User: The target is a response regulator from Pedobacter mucosus.

Target sequence: MKRILVLDDNEDILFVMQLLLEEEGYEVKCIYNPSEFMPLMLEFKPNLVILDIQLGTQDGRALCELLQHLEDTKEIPILMMSAKTNITVMGGYSCKAEELISKPFDIEQMARTIAYHLNK

Starting nanobody, numbered sequentially like the target: QVQLVESGGGLVQAGASLRLSCAASGSTRLLGLLDSGWYRQAPGKQRELVAAISSRDGSTNYADSVKGRFTISRDRAKNMVYLQMNSLKPEDTAVYYCNFGVNNPYYSYNSWGQGTQVTVSS

Modelled complex:
Amino acid sequence: MKRILVLDDNEDILFVMQLLLEEEGYEVKCIYNPSEFMPLMLEFKPNLVILDIQLGTQDGRALCELLQHLEDTKEIPILMMSAKTNITVMGGYSCKAEELISKPFDIEQMARTIAYHLNK
Amino acid sequence: QVQLVESGGGLVQAGASLRLSCAASGSTRLLGLLDSGWYRQAPGKQRELVAAISSRDGSTNYADSVKGRFTISRDRAKNMVYLQMNSLKPEDTAVYYCNFGVNNPYYSYNSWGQGTQVTVSS
């Protein structure tokens, strides 16, 4: 069973992502608090990570960059989410996310995108 | 995924009634998030909203051309959506499509049926 970790500070997104990914047969952890992220990376050992760029006072691109500098997590595919109107993609970070997904996202396309990156 | 099957269309005389049905299947939890509606498309015209019903509070919205004649309803236990069409007119002739969907600032979903023909003769 593939494991997916989702970090977003929007509870509506976390709820629909939990629902969607469980229906697709994944084991899922959805968190809203960035402080839980690194402990869960070590404990849950996800096969794919989904990160919102805007996490209150923190930036998800910094977490993406951190994961890609660590031997244990650098190969884990990362999908970034953002609202089109608020944030530039790069912003000075060296994050090599697999995709940048604009909000609002299409639920079926999200499921297809996740499956693609888990199976390639 | 959500799959939709419409039924109940046909050929009727002006002034008659028809009841369209839409059977939805798939994820029960996803279905609970989706608004429902009926759209129609006459030959050579754009698809237009006929009636919608909110998943959140059951509020309804109708096109002006059908107000007072058509009623949308939803049976959440059976995952059915109905369109009761009374006092039918020749201008109601169209293919009628069922839609389950949601659009908000965070995510979207839309599923469409194959359509059912309604023909109203004078």

All structures and binding effects here are computed, not measured.

Does R29Y+L30M weaken binding?

Advisor: Yes, it is predicted to. In the binder's CDR1, R29 lies against target L19 and forms salt bridges with E22 and E23, while L30 only grazes L19 and I107. The mutant has no reliable pose. Losing the charge may matter, but the mutations aren't separated here.

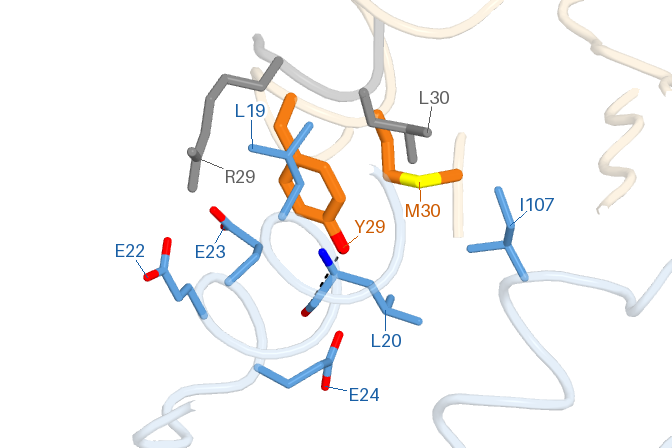
R29Y+L30M near target L19, E22, E23 and I107, with old side chains gray, new ones orange and target residues blue. Each close-up shows one of several predicted models, with close polar atoms joined by dashes; the discussion ignores those that don't recur across predictions.

User: How's binding affected by R29L alone?

Advisor: Very negatively, in the prediction, and again the pose is uncertain. Leucine is hydrophobic but cannot pair with target E22 or E23, which suggests that arginine's charge helps anchor the loop.

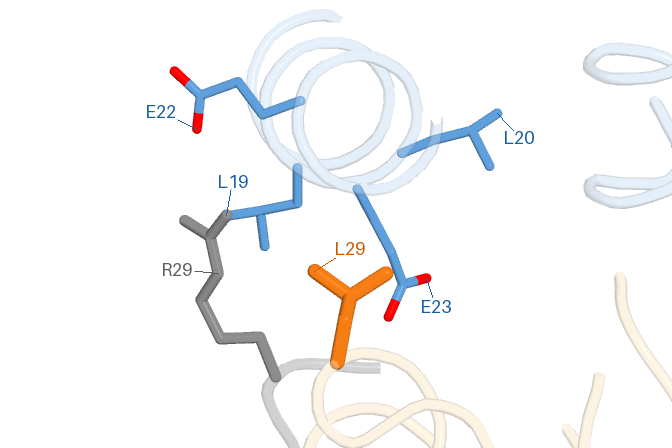
R29L near target L19, E22 and E23.

User: Is the Y107L mutant a stronger or weaker binder than the running best?

Advisor: Much weaker, as modelled. Binder Y107, in CDR3, rests on a hydrophobic patch of target V16, F105 and I107. Leucine gives no dependable pose, perhaps because it cannot replace the broad ring.

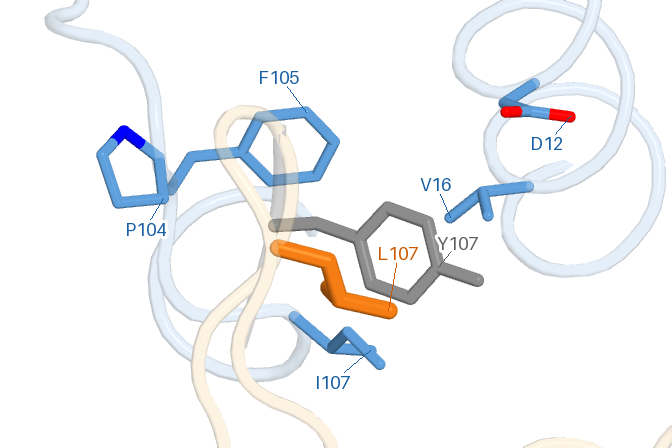
Y107L near target V16, F105 and I107.

User: I would like to ask whether S27R is bad news for binding.

Advisor: No, it's very good news by prediction, and this becomes the running best. In CDR1, serine simply sits against target E23, whereas the long, positive arginine reaches E24 and E108 to form salt bridges, the likely source of the gain. Binder Q1 also settles against target E108, and binder T28 gains a backbone hydrogen bond to E23.

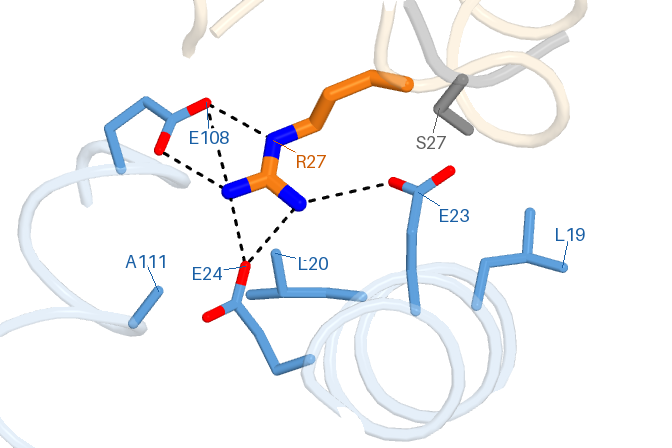
S27R near target E23, E24 and E108.

User: Can I order Y109L without worrying about losing binding?

Advisor: Yes, predicted binding holds steady, though the mutation isn't carried forward. In CDR3, tyrosine lies against target I107 and E108, while leucine only brushes D106 and E108. New backbone hydrogen bonds from binder V2 to target E108 and binder N110 to target D106 may compensate, although T28 loses its bond.

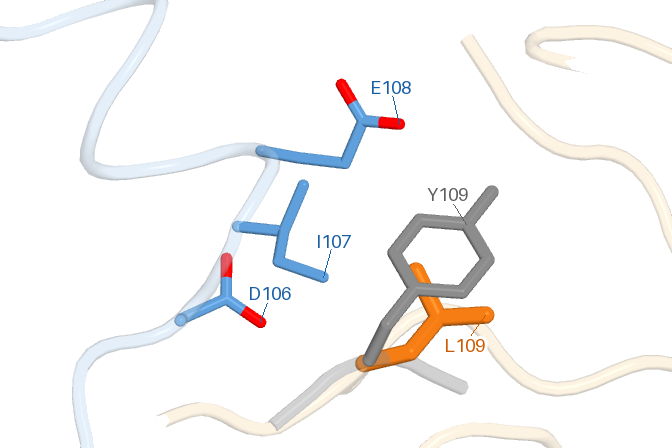
Y109L near target D106, I107 and E108.

User: Does S108Y weaken binding?

Advisor: No, it is predicted to strengthen it, and it joins S27R in the running best. Binder S108 pairs backbone to backbone with target F105 and I107. Tyrosine keeps those hydrogen bonds and lays its ring against target P104, F105 and D106, plausibly burying more of that loop.

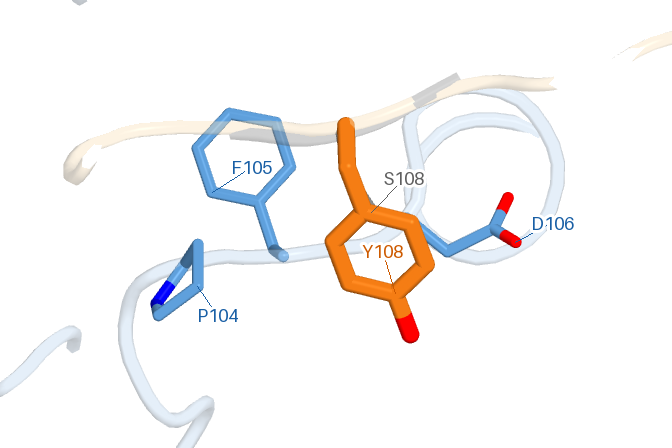
S108Y near target P104, F105 and D106.

User: How's binding affected by Y107L on this background?

Advisor: Very negatively again, the prediction says. Leucine still touches target V16, F105 and I107, so the contacts alone don't explain the drop, though a ring may fill the patch better. CDR1 also shifts, with binder L30 taking over from T28 in bonding to target E23.

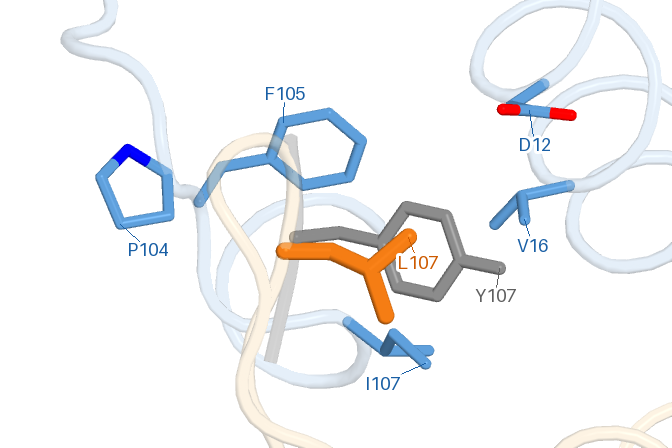
Y107L beside target V16, F105 and I107.

User: Is the P105M mutant stronger or weaker than the running best?

Advisor: Neither, it's modelled as about on par and is set aside. Proline and methionine at this CDR3 position both just skim target K103 and P104.

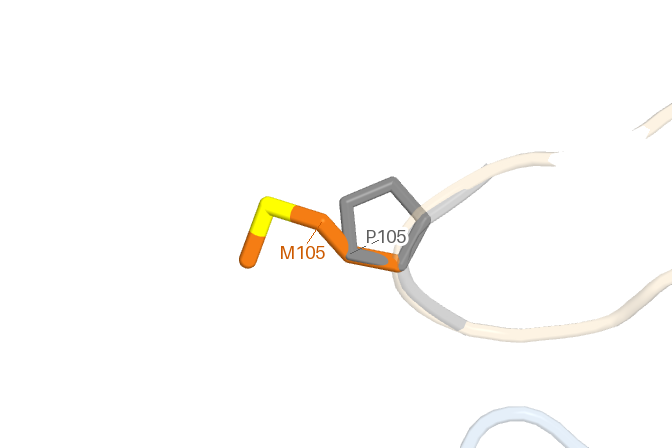
P105M, with no target residue close enough to be drawn.

User: Is Y107T+Y108N bad news for binding?

Advisor: Yes, very bad news in the prediction. The small threonine keeps target F105 but loses V16 and I107. Asparagine preserves the backbone pairing and hydrogen-bonds to the backbone of target D106, but gives up the ring's packing. The earlier Y107L results make binder position 107 a suspect, though neither mutation is isolated.

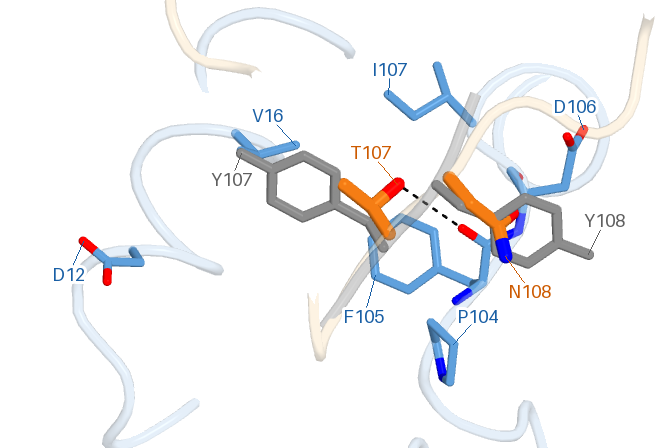
Y107T+Y108N near target V16, P104, F105, D106 and I107.

User: Can I order P105M+Y109L without worrying about losing binding?

Advisor: Yes, binding is expected to improve, and both join the running best. Methionine still only skims target K103 and P104, while leucine keeps target I107 but lets go of E108. Binder Q1 and T28 lose backbone hydrogen bonds. These contacts don't account for the gain, and each mutation looked neutral alone, Y109L on an earlier background.

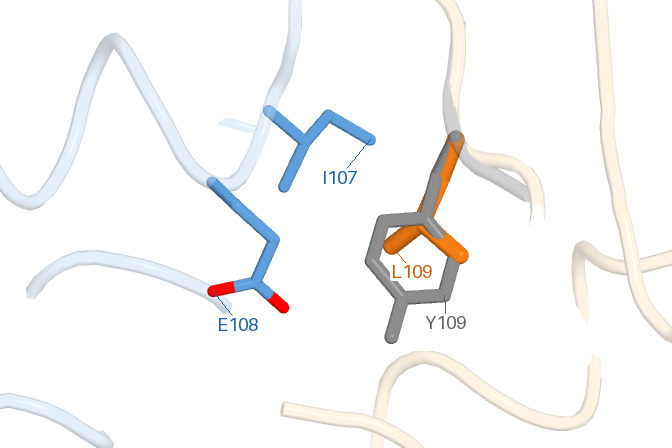
The Y109L half of the pair, near target I107 and E108.

User: Does R29Q+Y106I weaken binding?

Advisor: Yes, the predicted loss is large. Neutral glutamine stays against target L19 but loses the salt bridge to E22. In CDR3, isoleucine retains target D12, I13 and the backbone pairing with F105, but loses tyrosine's packing and hydrogen bond with N10. Binder L109 also leaves target I107. Either mutation could be responsible.

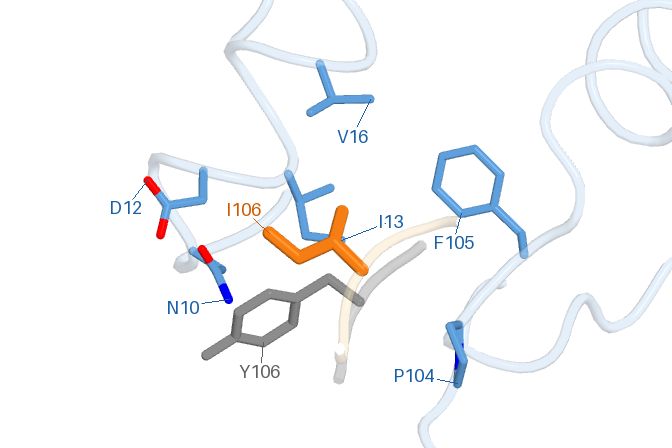
The Y106I half of the pair, near target N10, D12, I13 and F105.

User: How's binding affected by reverting with R27S?

Advisor: Negatively, as computed. Here binder R27 rests on target L20 and forms salt bridges with E23, E24 and E108. Serine touches and hydrogen-bonds to E23 only, supporting the idea that this acidic cluster favors a long, positive side chain.

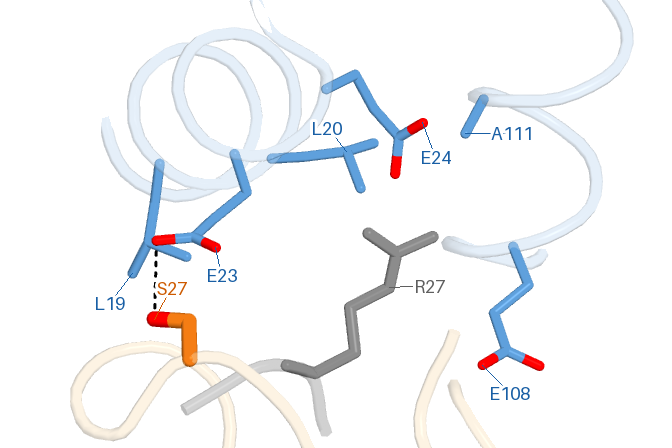
R27S near target L20, E23, E24 and E108.

User: Is the L33M mutant stronger or weaker than the running best?

Advisor: Neither, predicted binding is about level, so leucine stays. This CDR1 side chain trades target F15 for neighboring V16, apparently one hydrophobic contact for a comparable one.

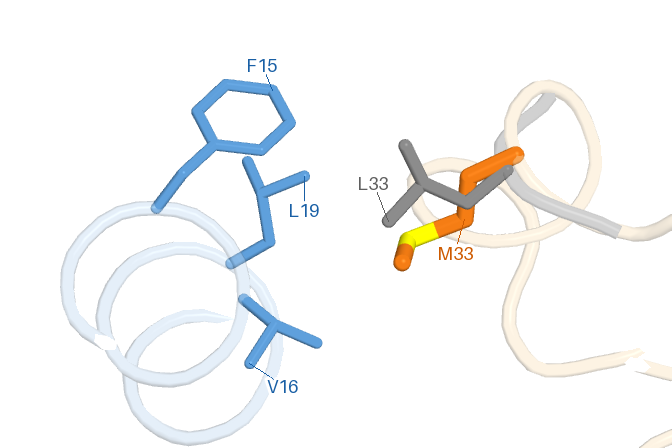
L33M near target F15, V16 and L19.

User: Is Y108F bad news for binding?

Advisor: No, it's predicted to be neither good nor bad, and tyrosine stays. Phenylalanine keeps the backbone pairing and the packing against target P104, F105 and D106, so the hydroxyl seems dispensable.

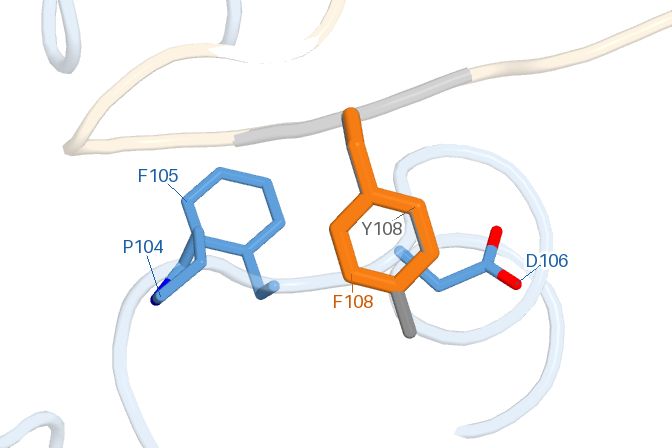
Y108F near target P104, F105 and D106.

User: Can I order Y108S without worrying about losing binding?

Advisor: Yes, binding should hold steady by prediction, leaving the running best unchanged. Serine loses the ring's packing but keeps the backbone bonds to target F105 and I107. The ring helped earlier, so its value seems to depend on the background, which now includes P105M+Y109L.

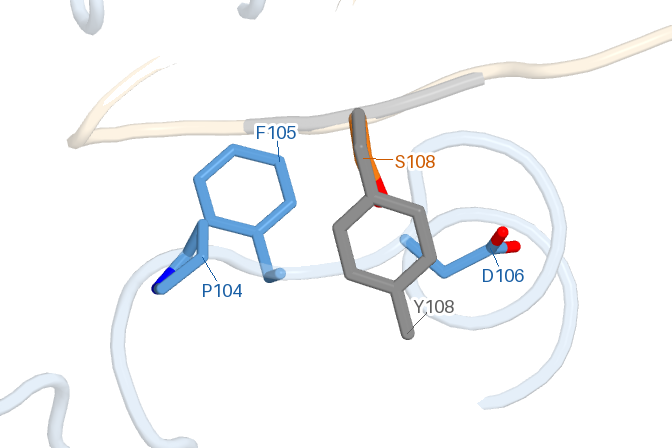
Y108S near target P104, F105 and D106.

User: Does Y106Q+Y107L weaken binding?

Advisor: Yes, severely in the prediction. Glutamine keeps target I13 and the backbone pairing with F105 but loses N10 and D12. Leucine contacts the same patch as before, and binder R29 loses its salt bridge to target E22. Y107L is damaging by itself, so the share of Y106Q is unclear.

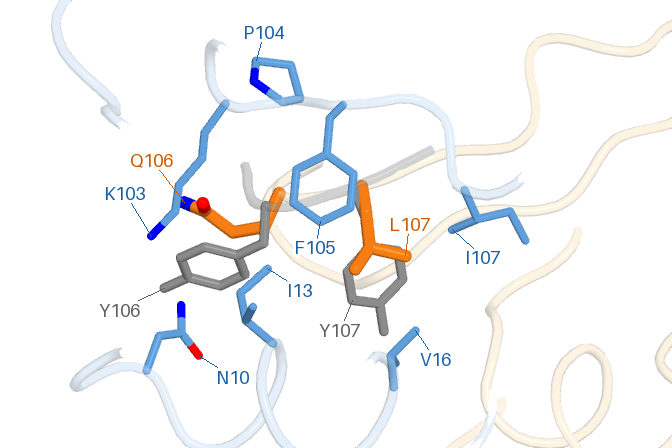
Y106Q+Y107L near target N10, I13, V16, F105 and I107.

User: How's binding affected by Y107F?

Advisor: It isn't, really, as modelled, so tyrosine is retained. Phenylalanine covers target V16, F105 and I107 and also reaches D12 and I13, while binder Y106 loses its contact with D12. Set beside leucine's losses, this suggests that the ring matters and the hydroxyl doesn't.

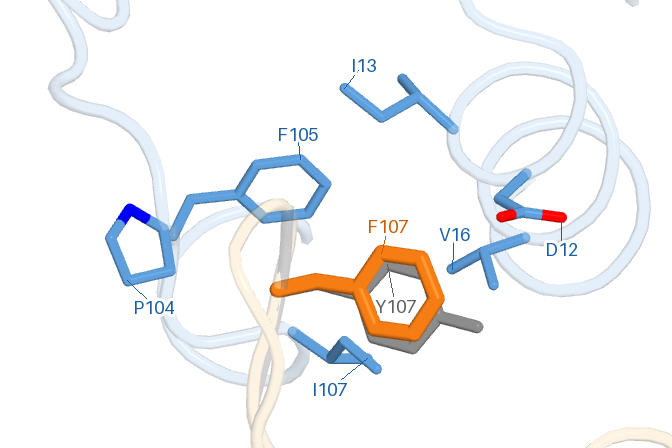
Y107F near target D12, I13, V16, F105 and I107.

User: Which design comes out best, and what does this target want?

Advisor: The best is S27R+P105M+S108Y+Y109L, predicted to bind far better than the start, with a confidently modelled interface.

Its sequence: QVQLVESGGGLVQAGASLRLSCAASGRTRLLGLLDSGWYRQAPGKQRELVAAISSRDGSTNYADSVKGRFTISRDRAKNMVYLQMNSLKPEDTAVYYCNFGVNNMYYYLNSWGQGTQVTVSS

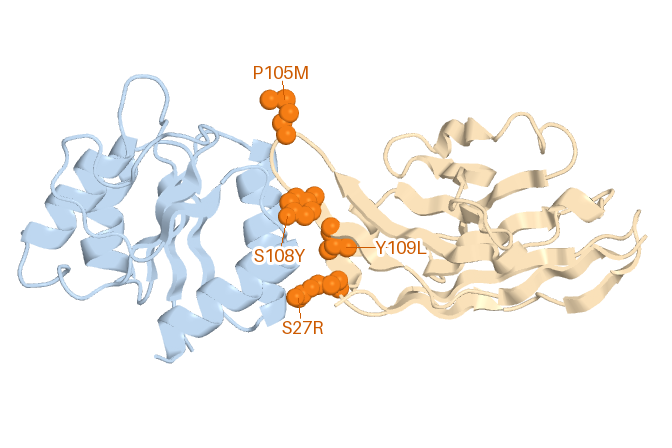
The final complex, with the target pale blue, the binder pale orange and side chains that differ from the start as orange spheres.

In CDR1, the predictions favor arginine at binder position 27, facing target E23, E24 and E108, and at 29, lying on L19 and pairing with E22. Position 33 accepts leucine or methionine near target F15 and V16.

In CDR3, they favor an aromatic ring at binder position 107, over target V16, F105 and I107. Y106, against target N10, D12 and I13, seems worth keeping, though it is only ever replaced alongside another mutation. Binder positions 106 and 108 pair with the target's backbone, and in the final background 108 accepts tyrosine, phenylalanine or serine. Binder M105 and L109 are favored together, for unclear reasons.

The predictions argue against removing either CDR1 arginine or replacing the ring at binder position 107 with leucine, even when the same contacts appear to survive.